The target was a LytTR family transcriptional regulator from Bacillota, or possibly one domain of it.

Target sequence: MKLEVKINDNNKEPLVTIETSKITDEISKLINYINSVKIDLLIGNYGDQLEVIKEDDIVKIIAQDKKVYVITEKKTLTVKLALYEMEQRLNHFFVRISNSEIINAKKIKNIDMSFRGKICLTLSNNECSYCSRRYVKKIKEILGL

Starting minibinder sequence: QDAIEQLLASARRLMPDAESEIITVRKLPDGNLRVTIRGRDKDGDQLIIRGLLKREGDDDYVIRSIDFEEIKN

The structures and effects described here are all model-based predictions, and none has been tested experimentally.

In the first trial, the binder bearing Q6->M and R64->S was predicted to underperform the starting design, which served as the initial reference. Q6, on the binder's first helix, lay against the target's C-terminal residue, L145, and methionine did the same. R64, on the binder's fourth strand, made a main-chain hydrogen bond with target M113. Serine kept this and extended the pairing to target S114, but further along the strand binder I66 lost its backbone hydrogen bond to target N110. The pairing may have gained at one point at the expense of another, although the cost could not be assigned to either substitution. Neither was kept.

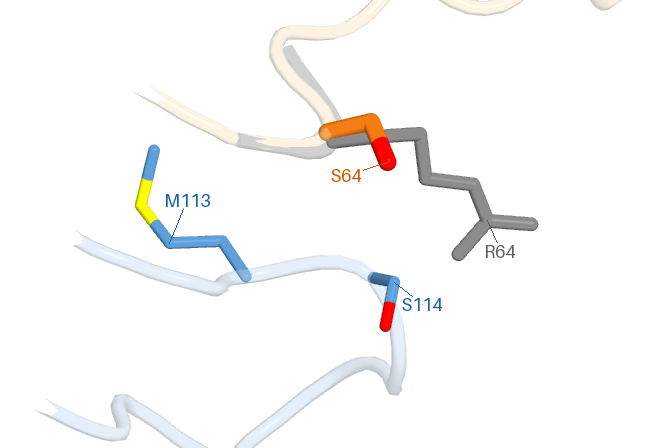
R64->S beside target M113 and S114, with the old side chain in gray, the new one in orange and target residues in blue. Throughout, dashed lines are the polar contacts of just the one model drawn; the text goes by what most predictions agree on, which may be fewer bonds.

The second trial, Q6->T with I66->F, gave a large loss in predicted affinity. The variant could not be placed on the target with any confidence, so only the old contacts offered clues. Binder I66 had sat in the middle of the strand pairing, its backbone bonded to target N110 and I111 and its side chain resting against I111 and L145. A rigid phenyl ring may have been too bulky for that space. Threonine at position 6, shorter than glutamine and less comfortable in a helix, could also have contributed. The starting design remained the reference.

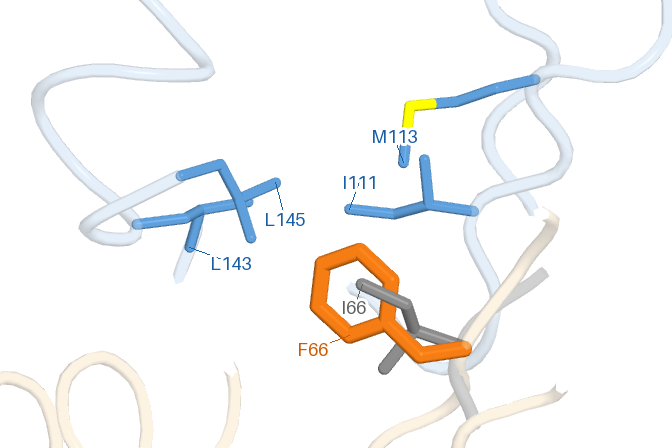
I66->F with target I111, M113, L143 and L145.

For the A9->N, S65->T variant of the third trial, predicted affinity rose relative to the reference. A9, on the binder helix, had only grazed target L143 and G144, whereas asparagine settled against G144. Glycine has no side chain and leaves its backbone exposed, which a somewhat longer neighbor can cover. On the fourth strand, S65 had brushed target N110, I111 and D112, and threonine made firmer contact with D112. Its branched side chain also favors strand geometry. Either improvement in fit could have accounted for the gain, and both substitutions passed into the new reference.

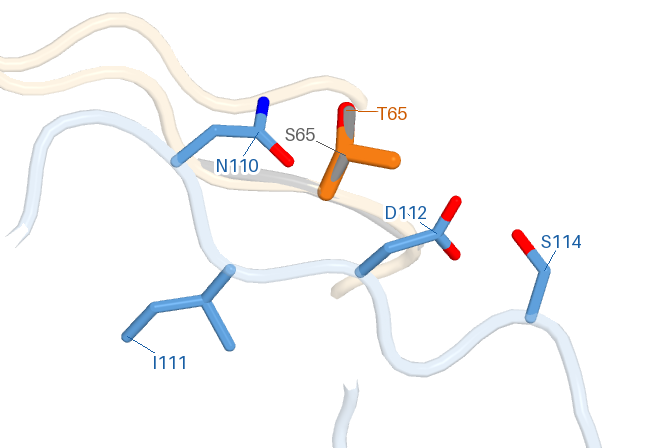
S65->T alongside target N110, I111, D112 and S114.

The binder bearing Q6->M and S10->F, in the fourth trial, was predicted to fall far short of the reference. No reliable binding mode emerged. Binder S10 had hydrogen-bonded to the backbone of target L143 through both its main chain and its hydroxyl, implying a very close approach of the helix. Phenylalanine removes the hydroxyl and needs far more room. Since M6 had been compatible with a docked complex in the first trial, F10 was the likelier culprit, though it was not tested alone. Both were discarded.

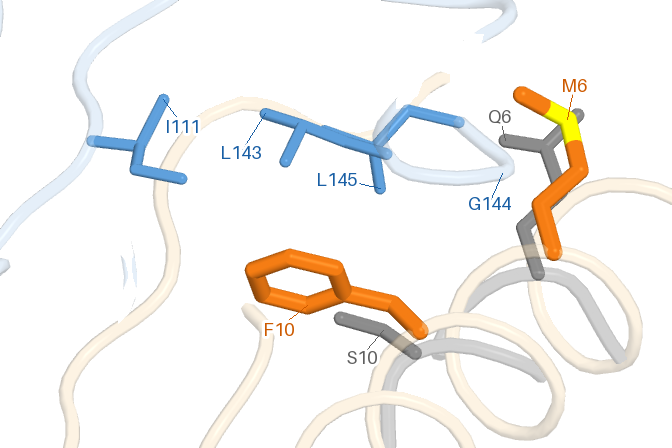
S10->F and Q6->M near target I111, L143, G144 and L145.

In the fifth trial, R13->E with F68->Q produced a steep predicted loss of affinity. Binder R13 had reached from the helix to hydrogen-bond with the backbone of target E141 while lying against G144. Glutamate cannot donate that bond, and it merely skimmed target F93, I142, L143 and G144. Its negative charge was probably also a poor match for the carbonyls at the end of the target helix.

On the fourth strand, binder F68 had nestled against target I108, K109 and I111. Glutamine retained the main-chain bond to K109 and the contact with I108, and added a hydrogen bond to the I108 backbone, but it gave up the packing against K109 and I111. The binder also moved on the target, and its L14 came away from target L143. Both the helix and the strand had thus lost contacts, and the reference was unchanged.

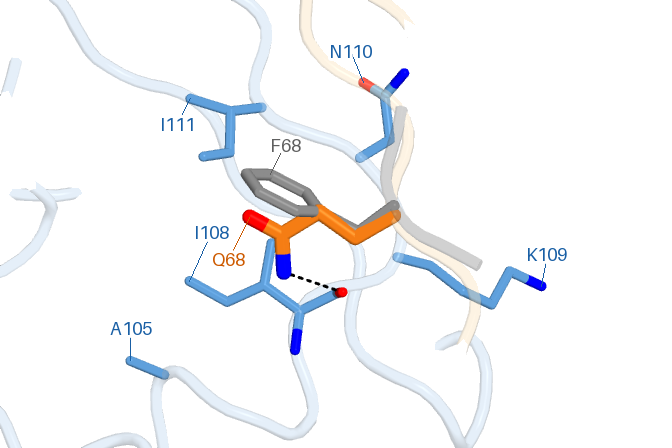
F68->Q with target A105, I108, K109, N110 and I111.

For the sixth trial's variant, S10->T with E70->Y, predicted affinity went up. Threonine preserved the hydrogen bonding that serine had made to the backbone of target L143 and added packing against that residue, presumably through its extra methyl group. Binder E70, further along the fourth strand, had made no persistent contact with the target, and tyrosine only just reached target K106. The contacts made T10 the more obvious explanation, but a contribution from Y70 could not be excluded. Both were carried forward in the new reference.

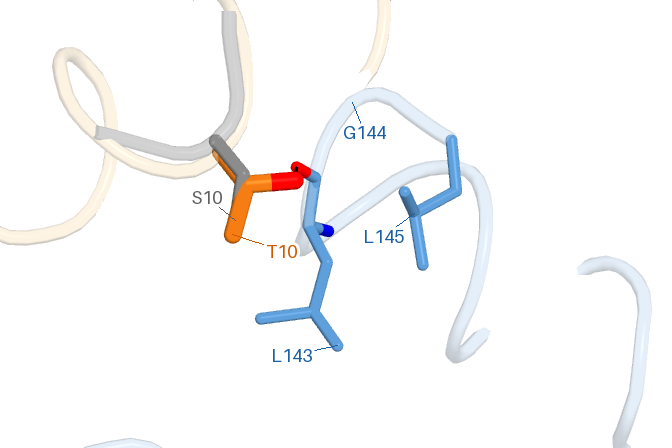
S10->T next to target L143, G144 and L145.

The binder bearing Q6->R and D45->N was predicted to perform much like the reference in the seventh trial. Arginine stayed against target L145, as glutamine had, and added a hydrogen bond to its backbone. A long, positively charged side chain is a reasonable partner for a chain terminus, but exposed hydrogen bonds compete with water and often yield little. Binder position 45, on the third strand, did not engage the target as either aspartate or asparagine. The substitutions were not adopted.

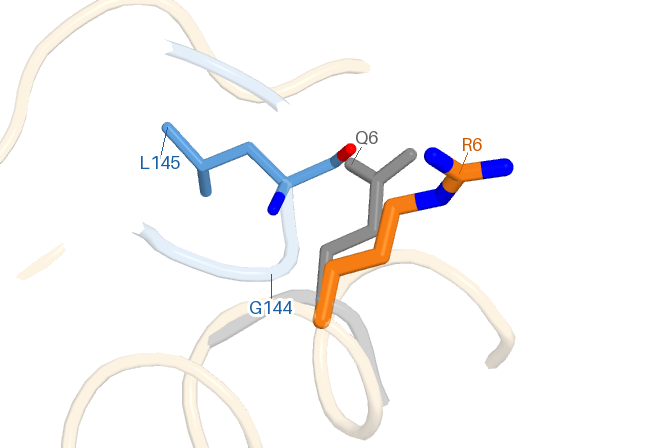
Q6->R beside target G144 and L145.

The eighth trial paired T10->I with F68->D, and the result was a large predicted loss of affinity. The modelled complex was too uncertain for new contacts to be read. Isoleucine is branched like threonine, but it is larger and lacks the hydroxyl that had bonded to the backbone of target L143. Aspartate at binder position 68 put a short, charged group where an aromatic ring had covered target I108, K109 and I111. Either could have been damaging, and the reference stood.

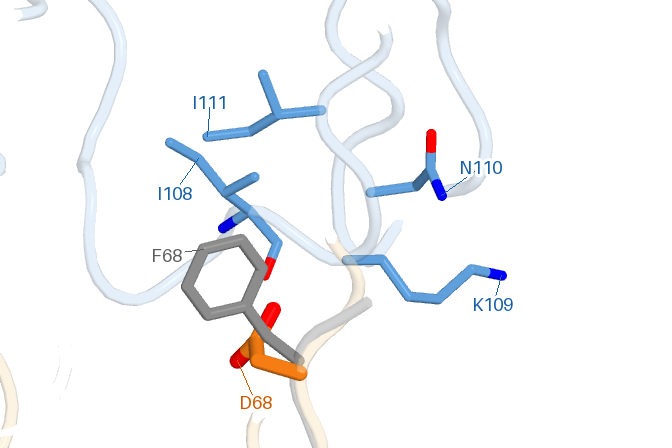
F68->D near target I108, K109, N110 and I111, with the variant superimposed on the earlier design's pose.

For the I22->V, I23->A variant in the ninth trial, computed affinity rose above that of the reference. Both positions lay on the binder's first strand, and neither made lasting contact with the target before or after substitution, so the contacts did not explain the gain. The smaller side chains may have subtly altered how the binder's own fold settled, but that was conjecture. This variant became the reference.

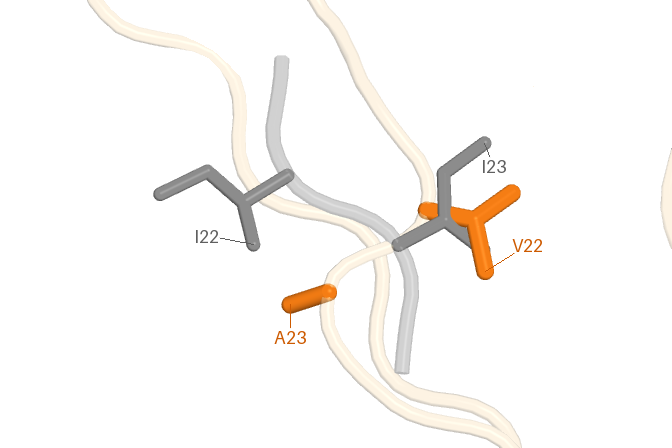
I22->V and I23->A, with the old binder superimposed on the new pose and no target residue near enough to be drawn.

In the tenth trial, the binder bearing Q6->R and R13->H was predicted to do worse than the reference. R6 again lay against target L145 and bonded to its backbone. Histidine at position 13 touched target L143 and G144 but no longer made arginine's hydrogen bond to the backbone of E141, probably for lack of reach. Binder I66 picked up a contact with target M113, evidently without making up the difference. Because Q6->R had appeared in a neutral variant earlier, suspicion fell mainly on H13. Neither substitution was retained.

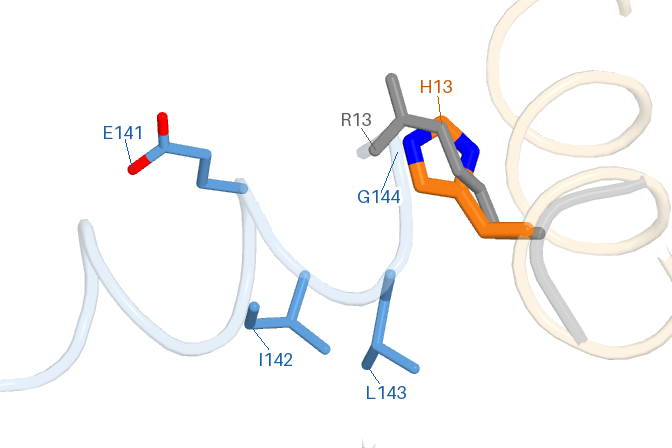
R13->H with target E141, I142, L143 and G144.

The eleventh trial, K27->E with G39->A, came out at about parity in predicted affinity. These positions, on the binder's first and second strands respectively, stayed clear of the target in both designs. The binder seemed to tolerate a charge reversal and an added methyl group away from the interface, and the reference was kept.

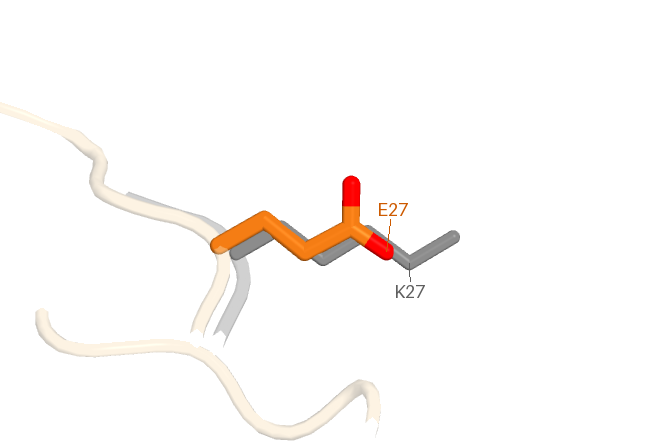
K27->E, with no target residue close enough to be shown.

For the G39->A, D59->G variant of the twelfth trial, predicted affinity stayed roughly level. A39 again made no sustained contact with the target, and neither did aspartate or glycine at position 59, in a binder loop. Any effect on the flexibility of the strand or loop brought no net benefit, so the reference did not change.

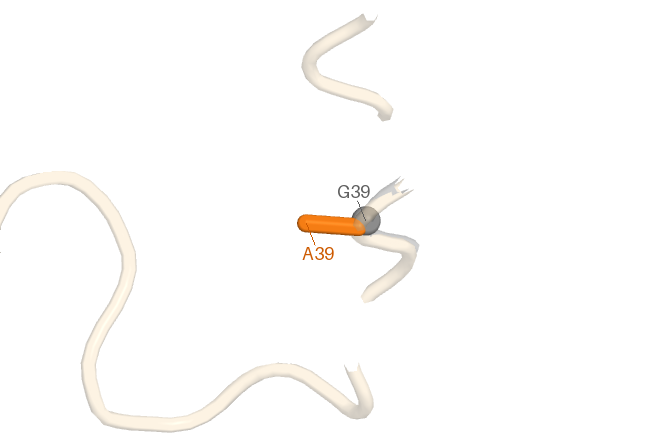
G39->A, which had no target residue within drawing range.

The binder bearing R13->Y and D67->T, in the thirteenth trial, was predicted to roughly match the reference. The interface nevertheless changed considerably. Tyrosine gave up arginine's contacts with target E141 and G144, bonded instead to the backbone of H92, and spread its ring against H92, F93, A105, I142 and L143. Meanwhile binder T10 lost its packing against target L143, and binder L14 left F93 and L143 for K106. On the fourth strand, D67 had hydrogen-bonded to target N110, whereas threonine only brushed K109 and N110. The ring appeared to take over hydrophobic surface that its neighbors had already covered, so gains and losses may have cancelled. The variant was set aside.

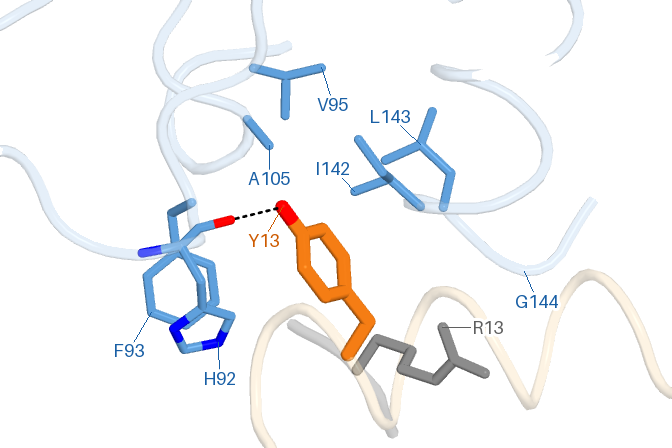
R13->Y among target H92, F93, A105, I142 and L143.

In the fourteenth trial, Q6->L with Y70->F led to a large drop in predicted affinity. Leucine lay against target L145 much as glutamine had, and phenylalanine made fuller contact with target K106 than tyrosine had, so the contacts did not account for the drop. Both substitutions removed polar groups at the margins of the interface, which may have mattered, but their effects could not be separated. Both were rejected.

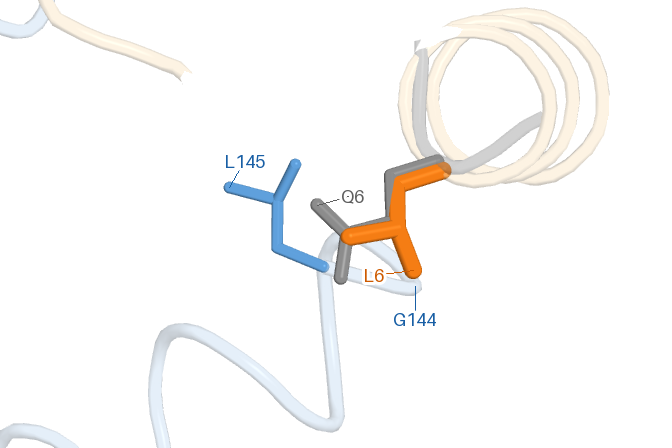
Q6->L beside target G144 and L145.

For the fifteenth trial's N9->S, F68->R variant, predicted affinity fell sharply. Serine still lay against target G144, as asparagine had. Arginine at binder position 68 kept the main-chain bond to target K109 and the contact with I108, and it reached K106, touching that residue and bonding to its backbone. However, the packing against K109 and I111 disappeared, and binder L14 again lost target L143. This closely echoed the glutamine variant and suggested that a new polar bond was a poor exchange for the phenyl ring, though S9 may have shared the blame. The reference was retained.

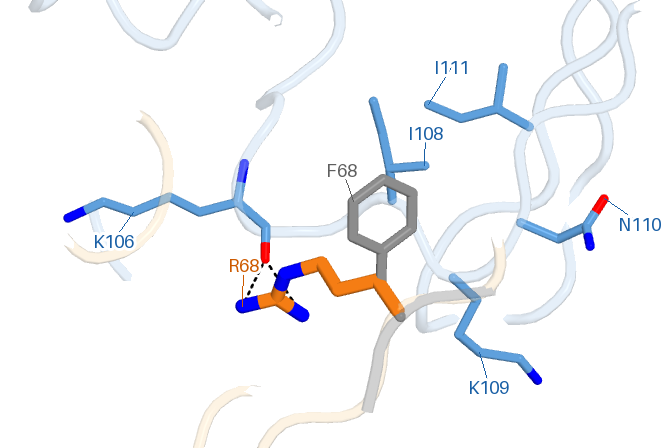
F68->R with target K106, I108, K109, N110 and I111.

In the sixteenth trial, the binder bearing I49->V and D67->N was predicted to perform on a par with the reference. Position 49, on the binder's third strand, did not engage the target with either side chain. Asparagine at 67 traded aspartate's hydrogen bond to target N110 for one to the backbone of K109. Together with the earlier threonine variant, this suggested that the negative charge there was dispensable. Neither substitution was carried forward.

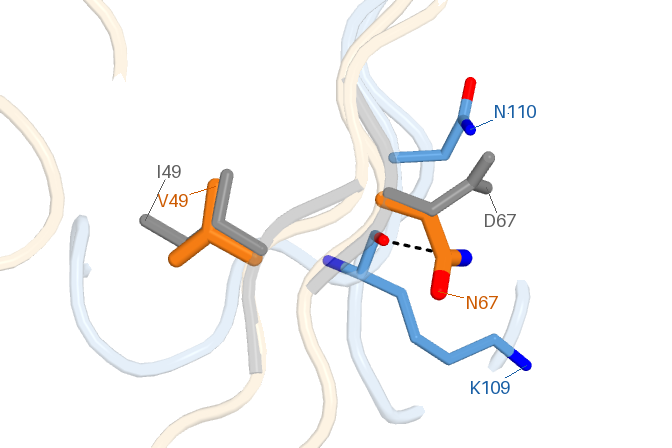
D67->N and I49->V, with target K109 and N110.

The best design overall was the one from the ninth trial, carrying A9->N, S10->T, I22->V, I23->A, S65->T and E70->Y. Its interface was modelled with confidence, and it was predicted to bind far better than the starting design.

Final sequence: QDAIEQLLNTARRLMPDAESEVATVRKLPDGNLRVTIRGRDKDGDQLIIRGLLKREGDDDYVIRTIDFEYIKN

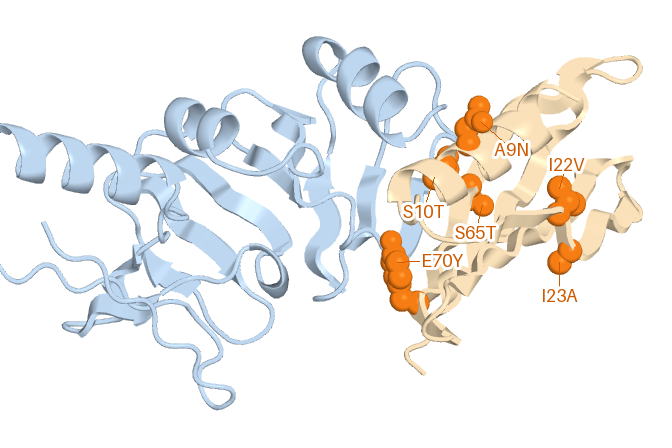
The final complex, with the target in pale blue, the binder in pale orange and the side chains that differ from the start as orange spheres.

Taken together, the predictions favored a binder that paired a strand with target K109 to M113 and laid a helix against the target's C-terminal residues. Along the strand, the backbones of binder R64, I66 and F68 supplied the pairing, while I63 covered target M113 and T65 met D112. The favored side chains were a branched aliphatic one at 66, against target I111 and L145, and an aromatic ring at 68, against I108, K109 and I111. Position 67 accepted several small polar residues.

On the binder helix, the predictions favored a small hydroxyl-bearing residue at 10 for target L143, with threonine in the best design, alongside N9 over G144 and a hydrophobic L14 against F93, A105 and L143. Position 13 appeared to need a side chain long enough to donate a hydrogen bond to the target backbone, as arginine and tyrosine did. Glutamine or arginine suited position 6, beside target L145.

Although substitutions always came in pairs, the poorer predictions argued against polar or charged residues at 68, larger nonpolar ones at 10, phenylalanine at 66, glutamate or histidine at 13, and methionine, leucine or threonine at 6. Added hydrogen bonds brought no predicted benefit in variants that gave up existing hydrophobic packing.